Biochemist: One target leucine meets two isoleucines and a glutamate from the binder. It belongs to a resolvase protein from Bacillota, and its partner is a 63-residue minibinder.

The target sequence is: MSSVKFGYMRVSTFDQNLDRQEQQLKEVGCEQIFYEKITGTKRDRPELNRMLEFLRPGDTVIVTDLTRLSCSTKDLLEITELIATKGAHLQSLKES

The starting design is: MKYEKLSPAESREFNRSIEGEIFIILYEKIKASGGDPEQERYFREFGRKYPRHFLLFLKKLNQ

How do they fit together?

Structural biologist: The binder's second helix lies against that leucine, Leu66, while its third covers the target helix bearing Thr73, Leu77 and Glu81. All the structures and binding outcomes here are computed, not measured.

Biochemist: Take the binder change Glu21→Thr. What does the glutamate touch, and what happens?

Structural biologist: From the second helix, it hydrogen-bonds to the target's Ser92 and Leu66 backbone, and rests against Leu66 and Lys94. Predicted affinity is lower with threonine, so the starting sequence remains the working design. The variant has no reliable placement; threonine is probably too short to reach those partners.

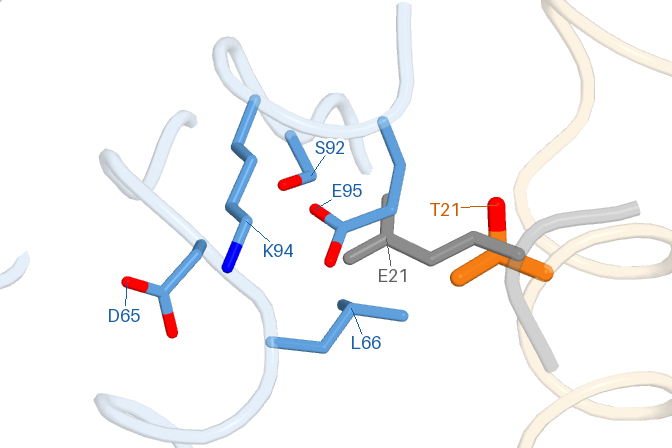
Glu21→Thr near target Leu66, Ser92 and Lys94, with the old side chain gray, the new one orange and target residues blue. In every panel, a dashed line is a polar contact in that particular model; some don't hold up in repeat predictions, and the text doesn't count them.

Biochemist: What about Tyr42→Leu/Glu45→Asp, in the third helix?

Structural biologist: Tyr42 lies against target Thr73, Lys74 and Leu77, while Glu45 has no lasting contact. Predicted binding is improved, and this becomes the working design. Leu42 keeps the same partners and Asp45 stays off the target. Elsewhere, binder Ile22 now reaches Leu66, and binder Lys29 reaches Thr73. The smaller leucine may let the helices settle closer, but neither change is tested alone.

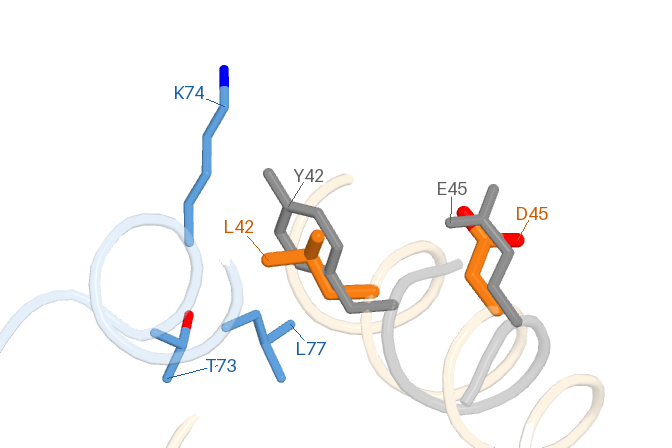
Tyr42→Leu/Glu45→Asp with target Thr73, Lys74 and Leu77.

Biochemist: And Arg16→Tyr, in the first helix?

Structural biologist: Arg16 makes no consistent contact with the target, yet predicted affinity decreases sharply, and no dependable complex emerges. The contacts don't explain this result.

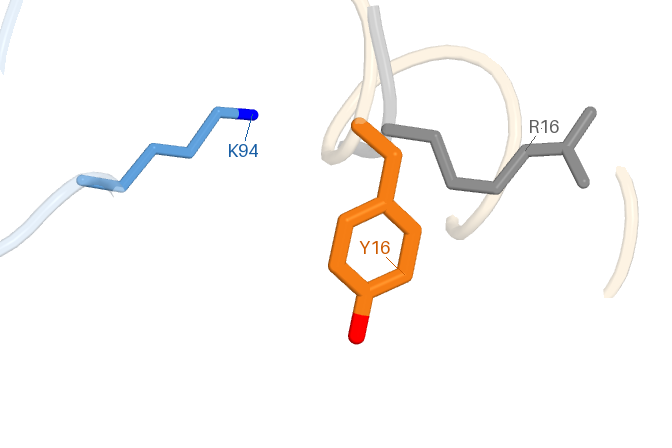
Arg16→Tyr with target Lys94.

Biochemist: How does Ile18→Tyr/Gln39→His fare?

Structural biologist: Ile18, in the second helix, nestles between target Leu66 and the strand residues Leu90, Gln91 and Ser92. Gln39, in the third, hydrogen-bonds to target Thr73. The variant is far less likely to bind, by the model, and its position is uncertain. Tyrosine could crowd the strand, or histidine could lose the hydrogen bond.

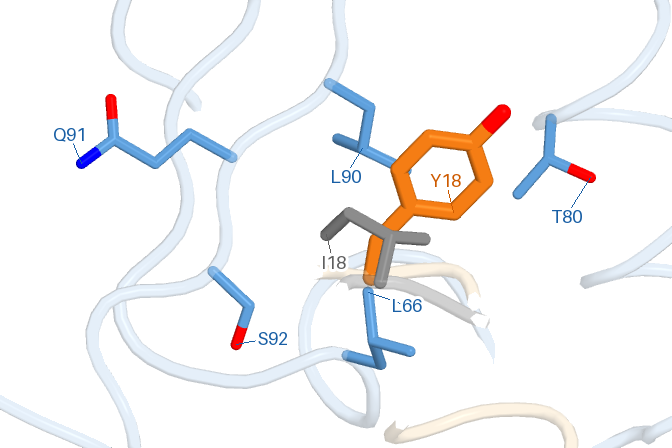
Ile18→Tyr among target Leu66, Leu90, Gln91 and Ser92.

Biochemist: What does Ile25→Ala/Leu42→Asn do?

Structural biologist: Ile25, in the second helix, touches target Leu66 and Leu76, and Leu42 covers Thr73, Lys74 and Leu77. Predicted binding is greatly reduced, with no trustworthy arrangement to inspect. Both changes remove nonpolar surface, which plausibly leaves the target's leucines poorly covered.

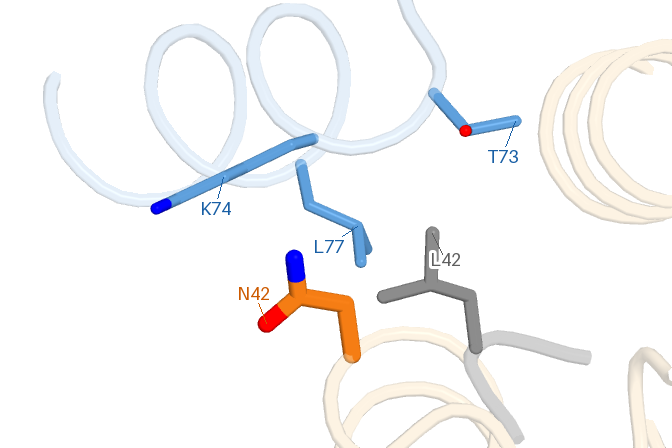
Leu42→Asn beside target Thr73, Lys74 and Leu77.

Biochemist: And Ile18→Phe alone?

Structural biologist: The isoleucine fills that space between target Leu66 and the strand. Predicted affinity is much lower, and the model cannot place the binder convincingly. Phenylalanine is also hydrophobic, so shape seems to matter: a flat ring may not fit where a compact, branched chain does.

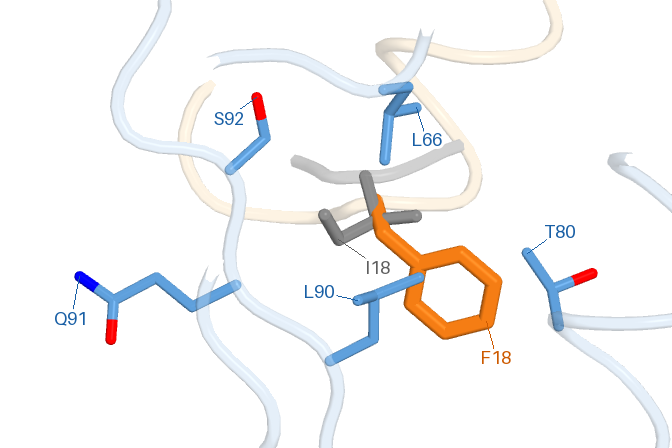
Ile18→Phe with target Leu66, Thr80, Leu90, Gln91 and Ser92.

Biochemist: What happens with Ser17→Tyr/Ile25→Thr?

Structural biologist: Ser17 sits in a binder loop without a regular target partner, while Ile25 meets Leu66 and Leu76. Predicted affinity decreases steeply, and the new contacts are unresolved. Threonine keeps isoleucine's branching but would bring a hydroxyl to a greasy surface. That is a possible cause, though the tyrosine may contribute.

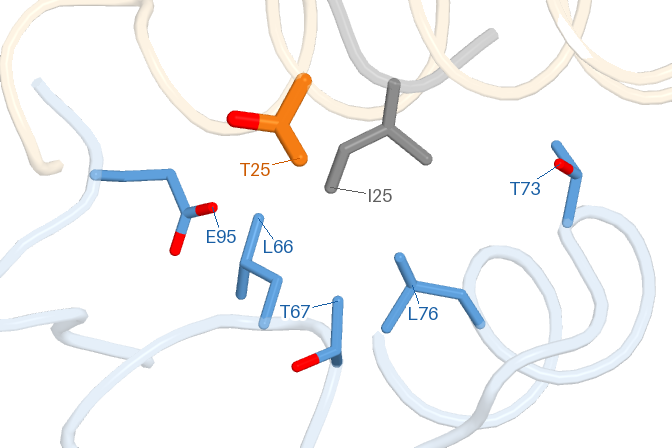
Ile25→Thr near target Leu66, Thr67 and Leu76.

Biochemist: How about Ile22→Phe/Ile25→Tyr?

Structural biologist: Both isoleucines contact target Leu66 from the second helix, and Ile25 also touches Leu76. By the model, this variant is much less likely to bind. It finds no settled orientation, perhaps because two rings a helical turn apart are too bulky for this face.

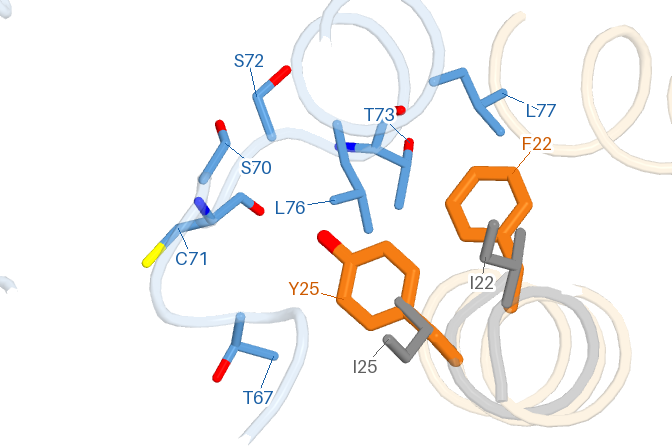
Ile22→Phe/Ile25→Tyr overlaid on the earlier design's pose, with target Thr67, Thr73, Leu76 and Leu77.

Biochemist: What does Phe46→Tyr do?

Structural biologist: Phe46, in the third helix, leans on target Leu77. Predicted affinity increases, and the change joins the working design. Tyr46 still leans on Leu77 and gains no new partner, so the contacts leave the improvement unexplained.

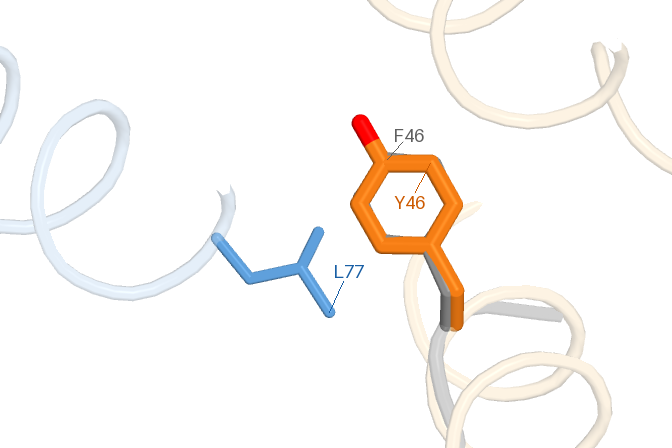
Phe46→Tyr beside target Leu77.

Biochemist: And Ile22→Met?

Structural biologist: In the working design, Ile22 now touches target Leu66 and Leu77. Predicted affinity is higher with methionine, which is carried forward. Met22 keeps both partners and adds Leu76, although binder Lys29 loses its hydrogen bond to the backbone of target Cys71. A flexible, unbranched chain can probably thread farther among the leucines.

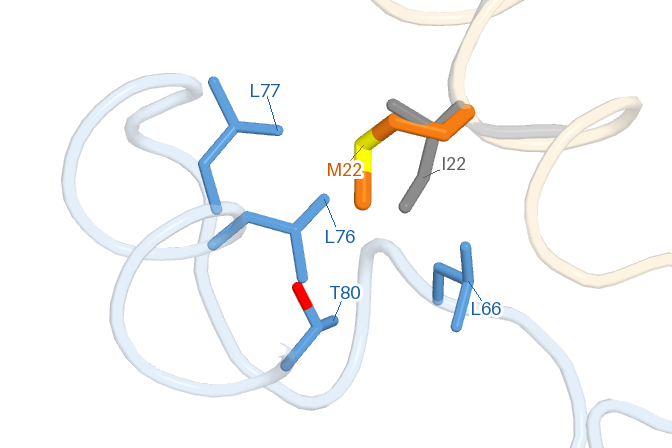
Ile22→Met among target Leu66, Leu76, Leu77 and Thr80.

Biochemist: What comes of Glu21→Trp/Ile25→Ser?

Structural biologist: Glu21 retains its hydrogen bonds and by now forms a salt bridge with target Lys94, despite lying near the like-charged Asp65. Ile25 touches target Leu66, Thr67 and Leu76. Predicted binding is strongly reduced, and no credible complex appears. Tryptophan cannot reproduce a carboxylate's interactions, and serine offers little nonpolar surface, so either could be responsible.

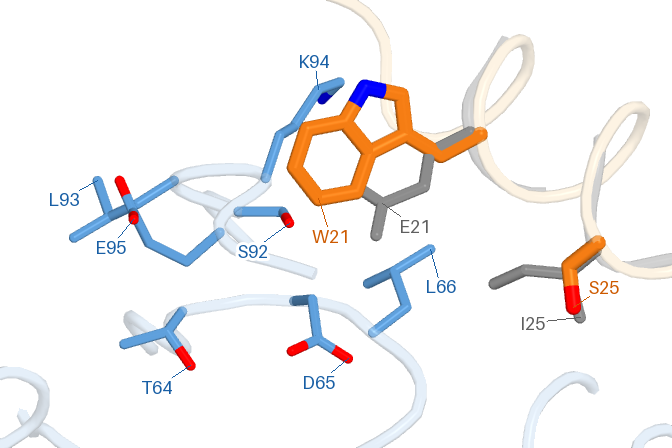
Glu21→Trp/Ile25→Ser overlaid on the earlier design's pose, with target Asp65, Leu66, Ser92 and Lys94.

Biochemist: What about Ile25→Gln by itself?

Structural biologist: Ile25 again starts against target Leu66, Thr67 and Leu76. Predicted affinity is far lower, and the binding geometry is unclear. A polar amide probably suits those leucines poorly. Together with the paired changes here, this suggests a need for a medium-sized aliphatic side chain.

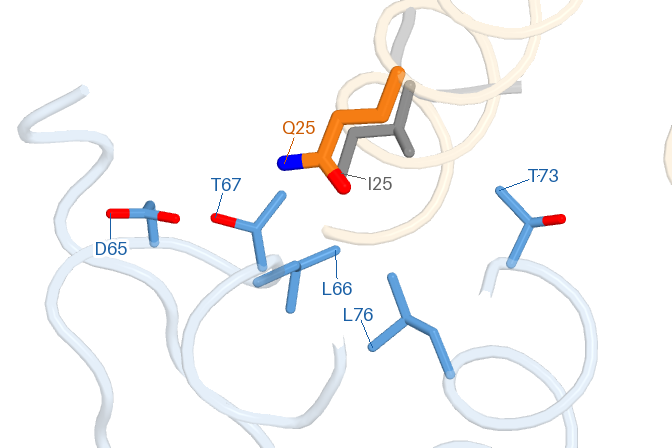
Ile25→Gln overlaid on the earlier design's pose, near target Leu66, Thr67 and Leu76.

Biochemist: How does Ile18→Thr turn out?

Structural biologist: Ile18 still sits against target Leu66, Leu90, Gln91 and Ser92. Predicted binding is markedly reduced, without a clear docking position. Threonine is smaller and more polar, and since the rings also fare badly, this spot seems to need both isoleucine's size and its hydrophobicity.

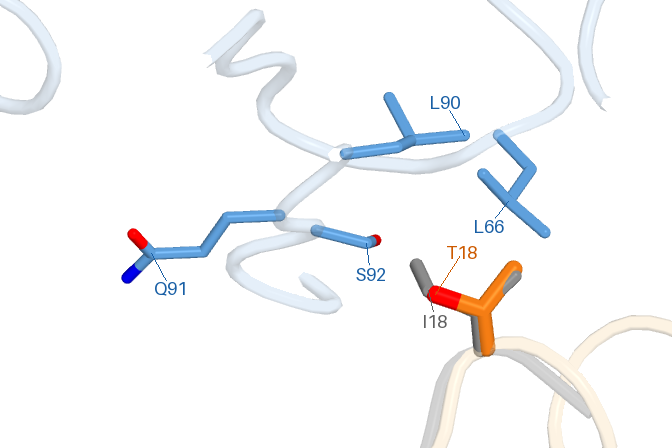
Ile18→Thr overlaid on the earlier design's pose, with target Leu66, Leu90, Gln91 and Ser92.

Biochemist: And Lys49→Tyr?

Structural biologist: Lys49, in the third helix, forms a salt bridge with target Glu81. The variant is far less likely to bind, by the model, and its interface cannot be read reliably. Losing the charge pair is the simplest interpretation, though the ring's bulk could matter too.

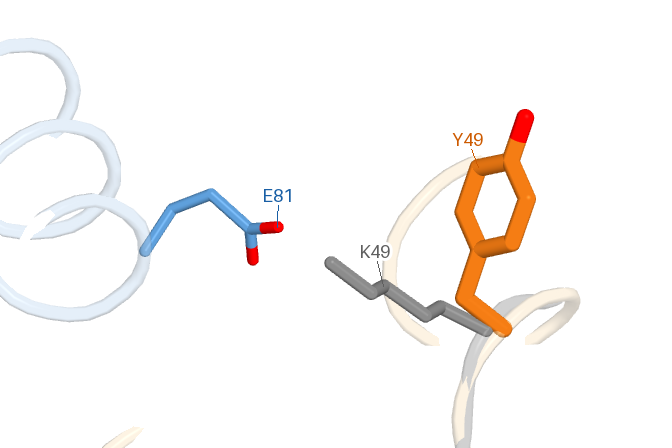
Lys49→Tyr overlaid on the earlier design's pose, beside target Glu81.

Biochemist: What happens with Glu21→Ser?

Structural biologist: The glutamate links the target's Leu66 backbone, Ser92 and Lys94. Predicted affinity decreases greatly, and the binder's placement is doubtful. Serine can hydrogen-bond, but like threonine it is short and uncharged, so it presumably cannot span that network.

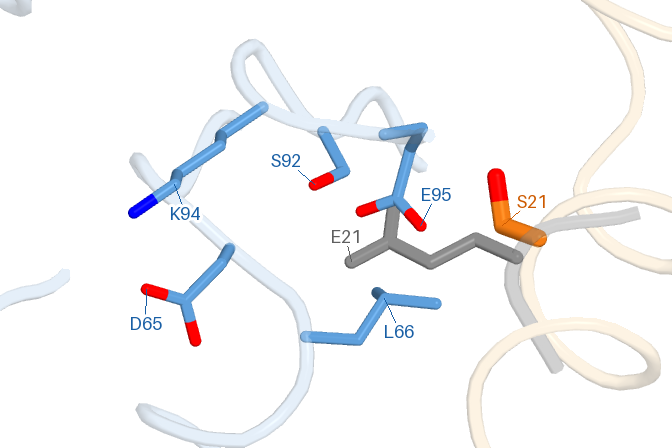
Glu21→Ser near target Asp65, Leu66, Ser92 and Lys94.

Biochemist: How about Met22→Phe?

Structural biologist: Met22 lies among target Leu66, Leu76 and Leu77. Predicted affinity is much lower, with no well-defined complex. A rigid ring probably cannot follow the space that methionine bends through, which also fits the earlier paired variant containing Phe22.

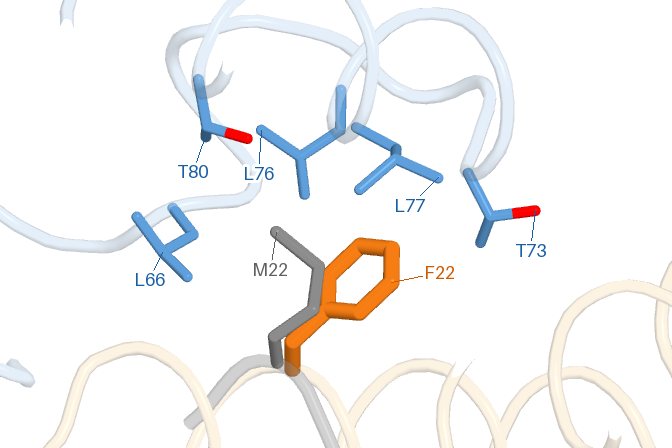
Met22→Phe among target Leu66, Leu76 and Leu77.

Biochemist: Which design comes out best overall?

Structural biologist: The one carrying Ile22→Met/Tyr42→Leu/Glu45→Asp/Phe46→Tyr. Its predicted binding is greatly improved over the start, and its interface is modelled with confidence.

Its sequence is: MKYEKLSPAESREFNRSIEGEMFIILYEKIKASGGDPEQERLFRDYGRKYPRHFLLFLKKLNQ

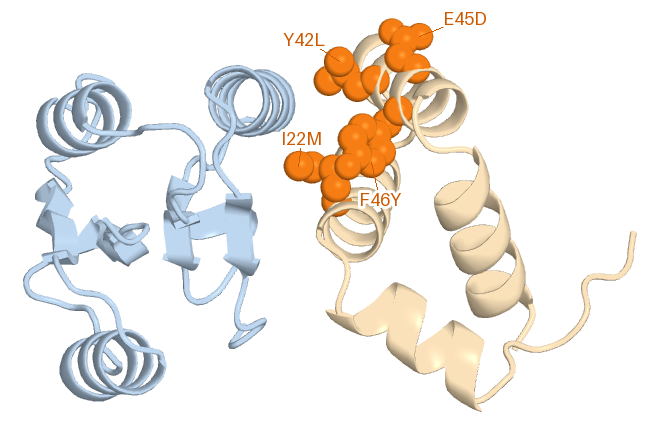
The whole final complex, with the target pale blue, the binder pale orange and side chains that differ from the start as orange spheres.

Biochemist: So what does this target want from a binder?

Structural biologist: The predictions favor closely fitted nonpolar cover for target Leu66, Leu76 and Leu77. On the binder's second helix, that means isoleucine at 18 and 25 and flexible methionine at 22, with Leu26 also touching the target. On the third, they favor tyrosine at 46 and leucine at 42, the latter supported only together with Asp45.

Around that patch, they favor a long, acidic side chain at binder position 21 for the target's Leu66 backbone, Ser92 and Lys94, and lysine at 49 opposite Glu81. Binder Gln39 hydrogen-bonds to Thr73, and Ser17 has a backbone hydrogen bond with Lys94, though neither is tested alone.

The predictions argue against aromatic rings at binder positions 18 and 22, polar replacements at 18 and 25, short neutral residues at 21, and tyrosine at 49. They also favor arginine over tyrosine at 16, a reminder that a residue without a steady target contact is not necessarily free to change.